# Designing an antibody Fv against a CENP-V/GFA domain protein

This site on a gammaproteobacterial CENP-V/GFA domain-containing protein mixes acidic side chains, exposed backbone and hydrophobic patches. A binder has to cover the nonpolar surface while providing partners for the polar groups it shields from water.

Target: MLKGQCLCGEVAYQYDGELTEVAICHCSQCRRAQGTPFVTNAPVNMDQLTFLSGEHLLKDYFATENKRRVFCSNCGSPIFSQRMDKLDTVRLRLGTFTTPISHTPDYHIYHSDRVEWFDCVAGIPTYAEGNPE

Starting design: VH: QVQLVQSGAEVKKPGSSVKVSCKASGYNFQSYGLSWVRQAPGQGLEWIGGIYGGNDEQNYNAKFQGRVTITVDKSTTTAYMELSSLRSEDTAVYFCARQSRILLLGGPDVWGQGTTVTVSS VL: DIQMTQSPSSLSASVGDRVTITCKASQSFNMRVAWYQQKPGKAPKFLIYANSFRASGVPDRFSGSGSGTDFTLTISSLQPEDFATYFCQQSDDYYFTFGQGTKLEIK

The predicted pose of the binder on its target:
Amino acid sequence: MLKGQCLCGEVAYQYDGELTEVAICHCSQCRRAQGTPFVTNAPVNMDQLTFLSGEHLLKDYFATENKRRVFCSNCGSPIFSQRMDKLDTVRLRLGTFTTPISHTPDYHIYHSDRVEWFDCVAGIPTYAEGNPE
Amino acid sequence: QVQLVQSGAEVKKPGSSVKVSCKASGYNFQSYGLSWVRQAPGQGLEWIGGIYGGNDEQNYNAKFQGRVTITVDKSTTTAYMELSSLRSEDTAVYFCARQSRILLLGGPDVWGQGTTVTVSS
Amino acid sequence: DIQMTQSPSSLSASVGDRVTITCKASQSFNMRVAWYQQKPGKAPKFLIYANSFRASGVPDRFSGSGSGTDFTLTISSLQPEDFATYFCQQSDDYYFTFGQGTKLEIK
Repeated sequence: MLKGQCLCGEVAYQYDGELTEVAICHCSQCRRAQGTPFVTNAPVNMDQLTFLSGEHLLKDYFATENKRRVFCSNCGSPIFSQRMDKLDTVRLRLGTFTTPISHTPDYHIYHSDRVEWFDCVAGIPTYAEGNPE
Repeated sequence: QVQLVQSGAEVKKPGSSVKVSCKASGYNFQSYGLSWVRQAPGQGLEWIGGIYGGNDEQNYNAKFQGRVTITVDKSTTTAYMELSSLRSEDTAVYFCARQSRILLLGGPDVWGQGTTVTVSS
Repeated sequence: DIQMTQSPSSLSASVGDRVTITCKASQSFNMRVAWYQQKPGKAPKFLIYANSFRASGVPDRFSGSGSGTDFTLTISSLQPEDFATYFCQQSDDYYFTFGQGTKLEIK
């Protein structure tokens, strides 16, 4: 049983199933939509997804006619995206999970659009908490 | 296959109440919303209200606020719509319909067969 | 509250005609419309969603378009089975509003 929520916690959900795959997307729309240099997402069966609270706070945005991007209207957290020609599937944003995620990413898409430093962050200084001054 | 099966026709007197049932099957009831829509004879469609099966959140058309209650029984995957203080203008066919309440995809996609409610003195 | 106004209220056309039904919303905020076909004595049938996407099993002669406050349903070559009443419907959050309907009669 997977569980997740938005930043403010008002939107909460559970997924009664297992992840079959995890993608890393580098495309410019995903980067702009989430304010991150890449996104992780996983396809899930919409019929196994239940919103425990805050369903009325969900809003969508269509950057293109074929795909909607769904977020919490109170705090802005992206929750999932969905192709309009594949209504039975949504792609959950892994950053919203509150349960542990043991499924590692399976592939990159739009890798040619990645930020230049994506492969170069190993070995930089690491702090267990905020940067000590 | 997704199905919504409604209770049978009702004949009621003004001032009474009616409770219509809608049995859902063929999908995960808690993942979808369910709406009630009515159609008076020769008239268009009028949304009454809806309920989300996952957490029982309700929303009503203001026209019906105070007279309508929508509930669900998750163990039987059945929705109910109760309309009180009936008037002759409440004579209509009442439909239940499934919708994706988590994201309004353009409204109800699967409809029940309808329940005729006749209010006559 | 968004109001949906359909035009015309009724129309007559011949088999093979191109028919256009319009629906105007009172406000525009990323408006998305659905279209329904309803035959006498039957429940409405889901026809078009998200402005332009055909529901499963809907023939190619049905198309939807529009943006802002103005939306259209087009039947490119009218068939005898297309005799029905057509409704537009907006969905925004929890609230649904239907247009008043357009009755299409085949000459």

Binder residues carry H: for the heavy chain or L: for the light chain, and target residues have no prefix. Numbering is sequential along each chain. All structures and binding outcomes are computed by a predictive model, not measured.

## 1. H:S31R and L:S52F

H:S31 hydrogen-bonds to the backbone of D47 and L49, while L:S52 grazes E65. The variant is predicted to bind far worse, and the starting design remains the current lead. The model cannot place it reliably, so no contacts explain the loss.

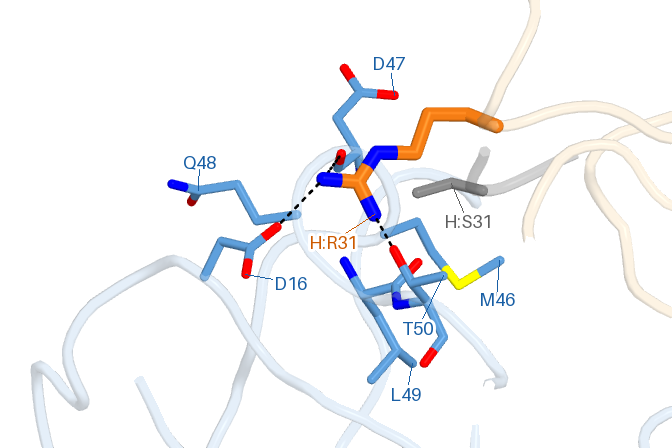
H:S31R near D47 and L49, with the old side chain gray, the new one orange and target residues blue. Here and below, any dashes link polar atoms that lie close in one sampled model; the text goes by what most predictions agree on, which may be fewer bonds.

## 2. H:G33S, H:N55S, H:R101I and L:F53Y

H:G33 has no stable contact, H:N55 touches L52, H:R101 grazes E55, and L:F53 rests against E65, N66 and M84. The combination comes out ahead in the prediction and becomes the current lead. H:S55 hydrogen-bonds to E55, H:I101 meets M46, and L:Y53 trades E65 for D85. Better polar and hydrophobic matching may both contribute.

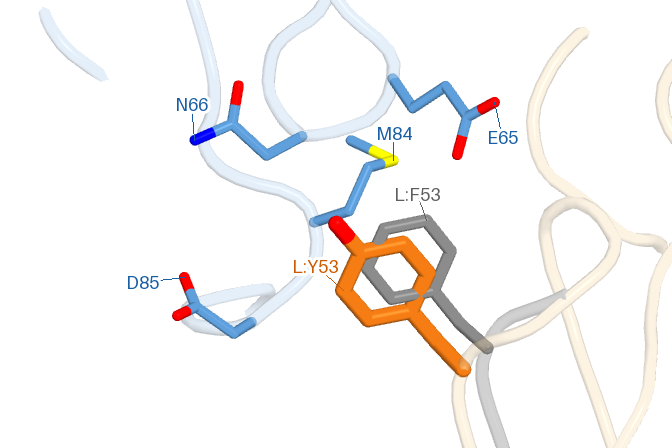
L:F53Y beside E65, N66, M84 and D85.

## 3. H:S31M and L:Y94K

Both old residues hydrogen-bond to target backbone, H:S31 at D47 and L49, and L:Y94 at E55 and H56. The edits are predicted to weaken binding greatly and are dropped. Methionine packs without those bonds, and lysine finds no lasting partner. Losing the hydroxyl groups is a plausible cause.

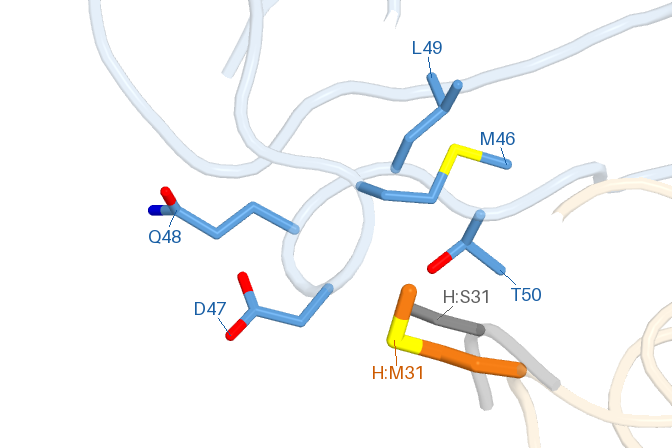
H:S31M beside M46, D47 and L49.

## 4. H:E57Y and L:N30R

H:E57 hydrogen-bonds to G54 and H56 but lies near the like-charged E55, and L:N30 brushes D60. This variant is a better predicted binder and becomes the current lead. H:Y57 lies against H56, and L:R30 bonds to the D60 backbone. Reduced charge repulsion may help alongside the new bond.

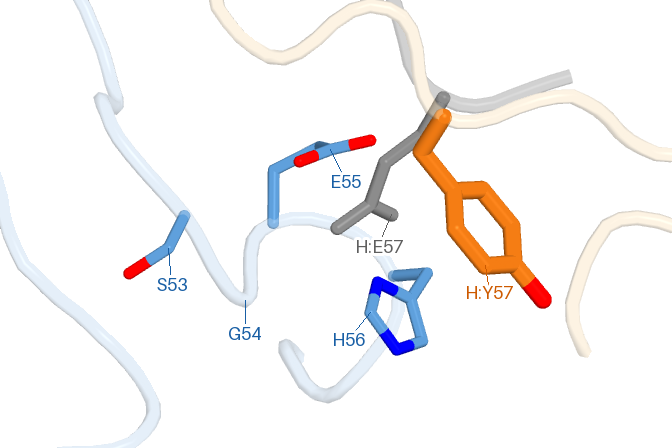
H:E57Y near G54, E55 and H56.

## 5. H:Y32R, H:I102V, L:R32Y and L:D93E

H:Y32 hydrogen-bonds to D47, H:I102 touches M84 and L87, L:R32 forms a salt bridge with D60, and L:D93 grazes K59. Predicted binding is about unchanged, so the current lead stays. H:R32 and H:V102 both meet M46, but the salt bridge and the H:S31 backbone bonds disappear. Gains and losses may cancel.

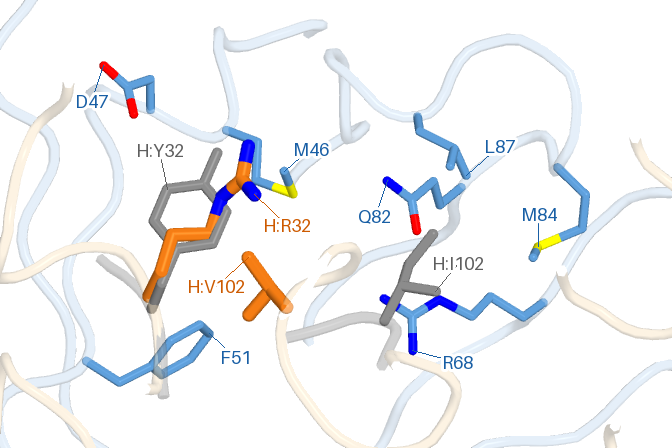
H:I102V and H:Y32R with M46, D47, F51 and M84.

## 6. H:Y57H and H:I102Y

H:Y57 contacts H56, and H:I102 contacts M84 and L87. The prediction is roughly level, and neither edit is kept. Histidine preserves the H56 contact, while H:Y102 has no consistent partner. The isoleucine's packing therefore seems dispensable in this pose.

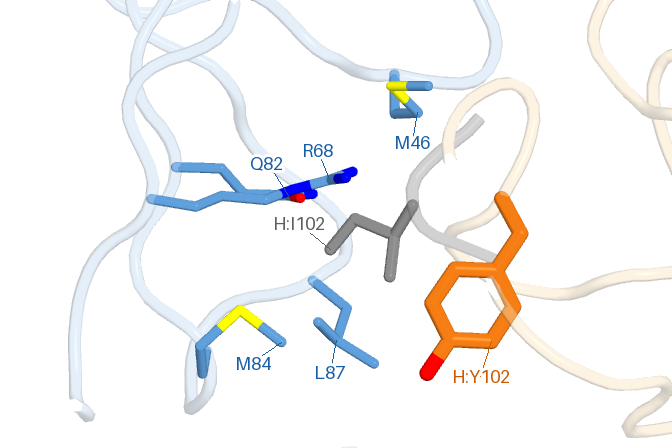
H:I102Y near M46, M84 and L87.

## 7. H:Y32R and H:S100R

H:Y32 bonds to D47, while H:S100 only brushes M46. The pair is predicted to strengthen binding and joins the current lead. H:R32 forms a salt bridge with D47, and H:R100 forms one with D88 while touching L87. Charge pairing probably outweighs the lost H:S31 backbone bonds. H:R32 makes no such bridge in trial 5, so its role appears to depend on the surrounding edits.

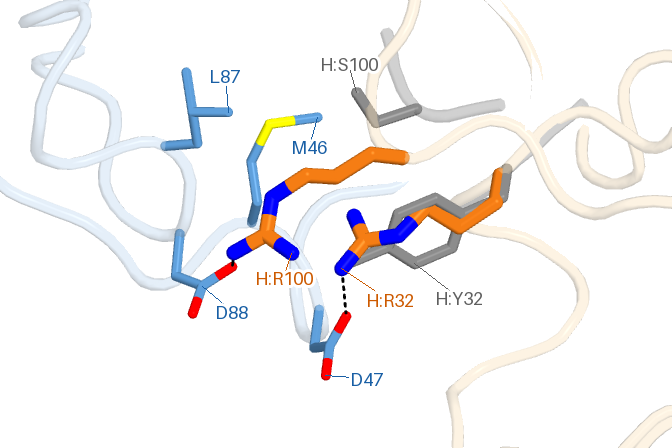
H:Y32R and H:S100R with D47, L87 and D88.

## 8. L:F29I and L:R32Y

L:F29 makes no regular target contact, and L:R32 pairs with D60. Modelled binding scarcely moves, and the current lead stands. L:Y32 hydrogen-bonds to D60 and lies against F62, which may compensate for the missing salt bridge.

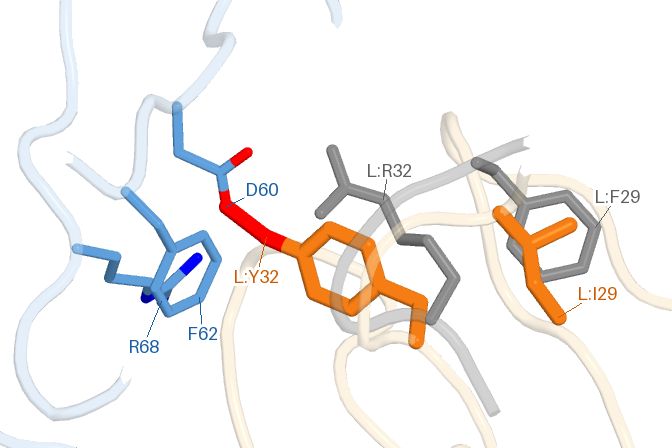
L:R32Y and L:F29I with D60, F62 and R68.

## 9. H:S31K and H:Y57F

H:S31 now simply rests against D47, and H:Y57 against H56. By the model, the variant is far less likely to bind, and it is discarded. Lysine gains a D16 salt bridge and phenylalanine retains H56, but H:N28 and L:R30 lose backbone bonds to D47 and F62, respectively. As in trials 1 and 3, a long replacement for H:S31 may disturb the fit, although none is tested alone.

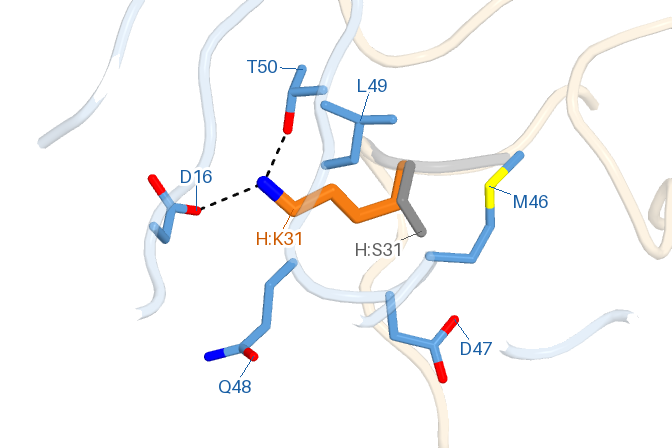
H:S31K near D16, D47 and T50.

## 10. H:I102V and L:R32Y

H:I102 now touches M46 and F51 and bonds to R68 through its own backbone, while L:R32 pairs with D60. The variant comes out behind in the prediction and is dropped. Valine only grazes E55, and tyrosine meets F62 without bonding to D60. Both edits are tolerated within trial 5, suggesting that their cost depends on context.

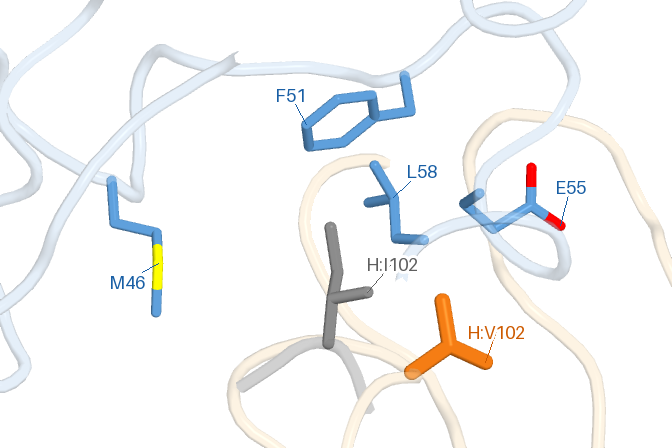
H:I102V with M46, F51 and E55.

## 11. H:Q30T and L:Y94L

H:Q30 skims T50, and L:Y94 hydrogen-bonds to the backbone of E55 and L58. The result is a poorer predicted binder, leaving the current lead in place. Threonine gains a bond to T50, while leucine retains only packing against H56. The lost backbone bonds may matter more than the gain.

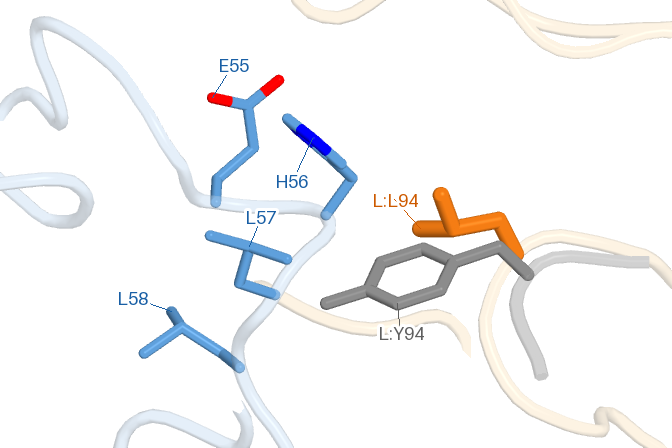
L:Y94L beside E55, H56 and L58.

## 12. H:G54A and L:M31N

H:G54 lightly contacts T50 and F51, and L:M31 lies against F62 and E65. The edits are predicted to weaken binding and are not kept. Alanine adds little contact, and asparagine merely brushes D60. Reduced coverage of F62, which L:R30 also leaves, is a possible cause.

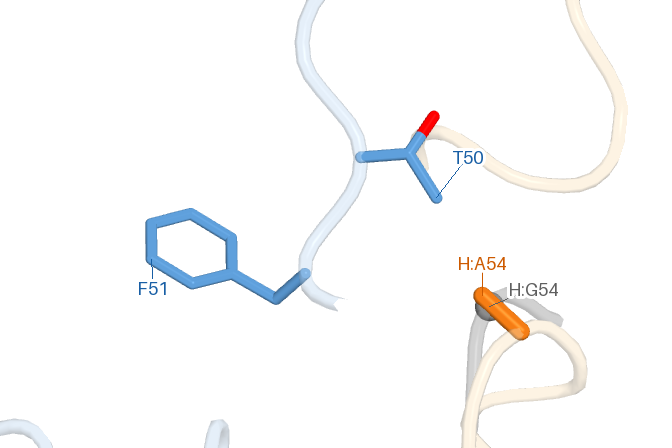
H:G54A beside T50 and F51.

## 13. H:I101L and L:A50Q

H:I101 touches L87, and L:A50 just reaches M84. The variant is predicted to bind worse and is set aside. Leucine adds R68 and M84 contacts, and glutamine bonds to the E65 backbone. These gains do not explain the result, though broken bonds from H:I102 to R68 and L:R30 to F62 might.

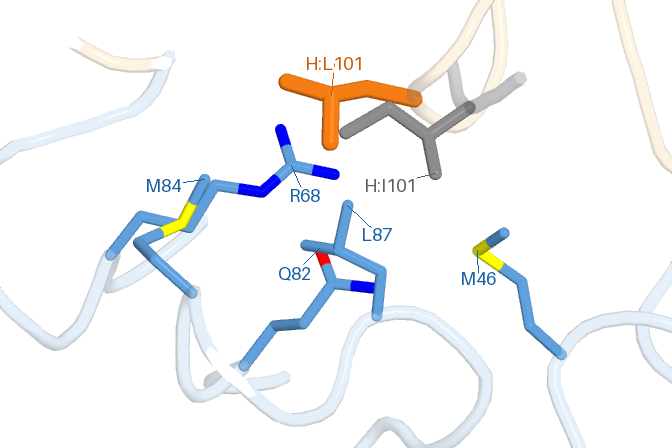
H:I101L among R68, M84 and L87.

## 14. H:Y52R, H:L104I, L:R30Y and L:Y49T

H:Y52, L:R30 and L:Y49 bond to the backbone of F51, F62 and M84, respectively, and H:L104 touches D60. The combination falls far behind in the prediction and is discarded. H:I104 reaches K59 as well as D60, but those backbone bonds vanish and L:T49 disengages. Their joint loss probably contributes, though no single edit can be blamed.

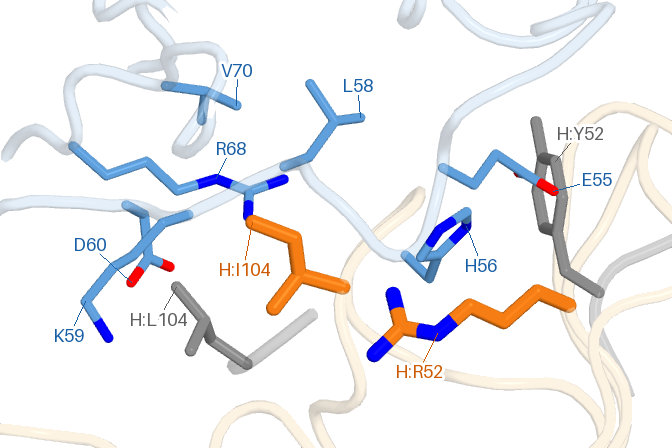
H:L104I and H:Y52R near E55, K59 and D60, with the old binder overlaid on the new pose.

## 15. H:N28R and L:Y94L

H:N28 bonds to the D47 backbone, and L:Y94 to that of E55 and L58. The model rates the variant less likely to bind, so the current lead stays. Arginine keeps the D47 bond and adds a D16 salt bridge, while leucine hardly reaches H56. As in trial 11, removing the tyrosine may outweigh gains elsewhere.

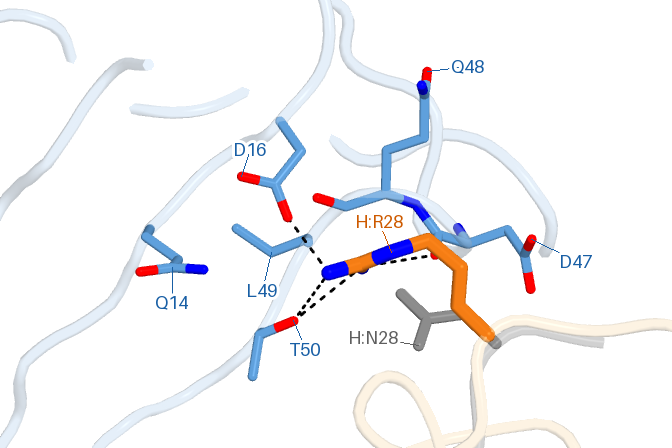
H:N28R near D16, D47 and T50.

## 16. H:N28L and H:L105R

H:N28 bonds to the D47 backbone, and H:L105 nestles among F62, R68 and M84. Predicted binding weakens sharply, and both edits are dropped. H:L28 packs without the bond, H:R105 leaves R68 and M84 to pair with D60, and H:R100 loses its D88 bridge. The new charge pair seemingly cannot repay these losses.

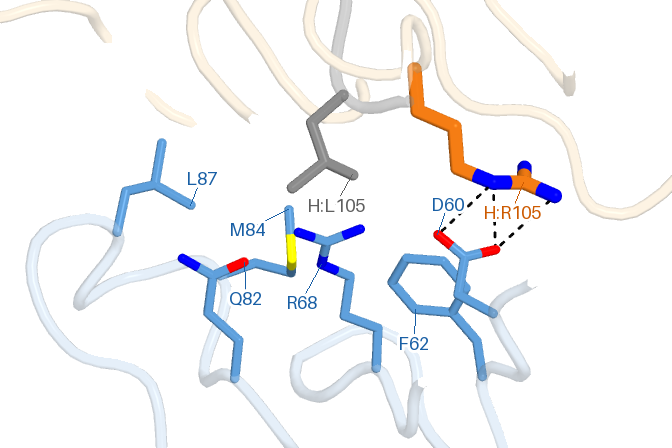
H:L105R among D60, F62, R68 and M84.

## 17. H:Y57Q and L:Y53H

H:Y57 touches H56, while L:Y53 bonds to the E65 backbone and contacts M84. This variant is a much poorer predicted binder and is not kept. Glutamine retains H56, histidine bonds to N66 instead of E65, and L:R30 leaves F62. These modest shifts do not clearly explain so large a drop.

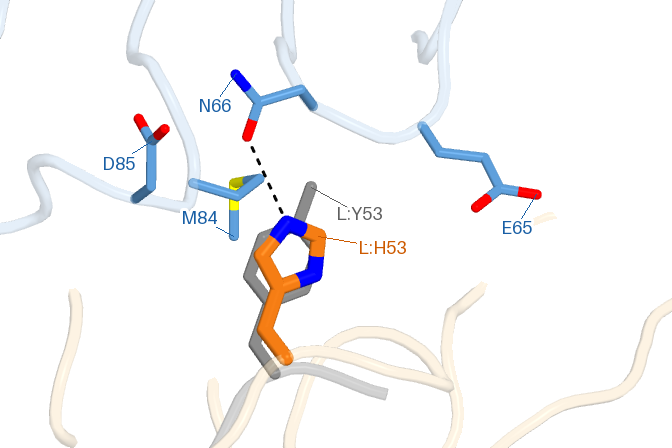
L:Y53H beside E65, N66 and M84.

## The final design and what the target favors

The best design comes from trial 7 and is predicted to bind far better than the start, with a confidently modelled interface. It carries H:Y32R, H:G33S, H:N55S, H:E57Y, H:S100R, H:R101I, L:N30R and L:F53Y.

Final design: VH: QVQLVQSGAEVKKPGSSVKVSCKASGYNFQSRSLSWVRQAPGQGLEWIGGIYGGSDYQNYNAKFQGRVTITVDKSTTTAYMELSSLRSEDTAVYFCARQRIILLLGGPDVWGQGTTVTVSS VL: DIQMTQSPSSLSASVGDRVTITCKASQSFRMRVAWYQQKPGKAPKFLIYANSYRASGVPDRFSGSGSGTDFTLTISSLQPEDFATYFCQQSDDYYFTFGQGTKLEIK

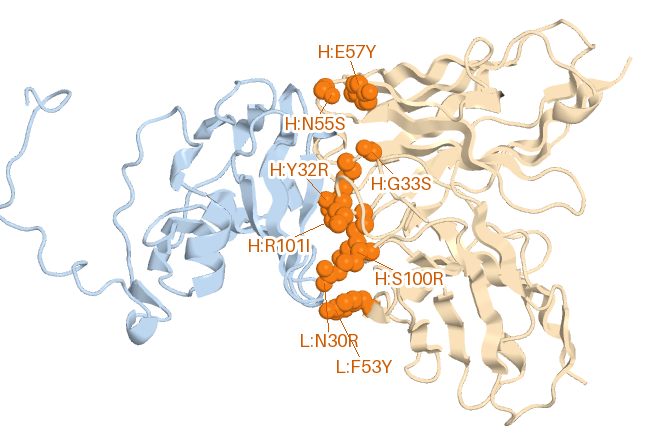
The final complex, with the target pale blue, the binder pale orange and side chains changed from the start as orange spheres.

The predictions favor a hydrophobic heavy-chain CDR3, H:I101 through H:L105, against M46, F51, L58, F62, M84 and L87. Around it, they favor arginines at H:32 and H:100 facing D47 and D88, and uncharged H:S55 and H:Y57 beside E55 and H56. L:R32 pairs with D60, though tyrosine is sometimes tolerated there. They also favor side chains that hydrogen-bond to target backbone: H:N28, L:R30 and the tyrosines H:Y52, L:Y49, L:Y53 and L:Y94.

Because every trial combines edits, these preferences are inferences. The predictions argue against lengthening H:S31, replacing the backbone-binding tyrosines, putting a charge at H:105, or gaining new contacts at the expense of established ones.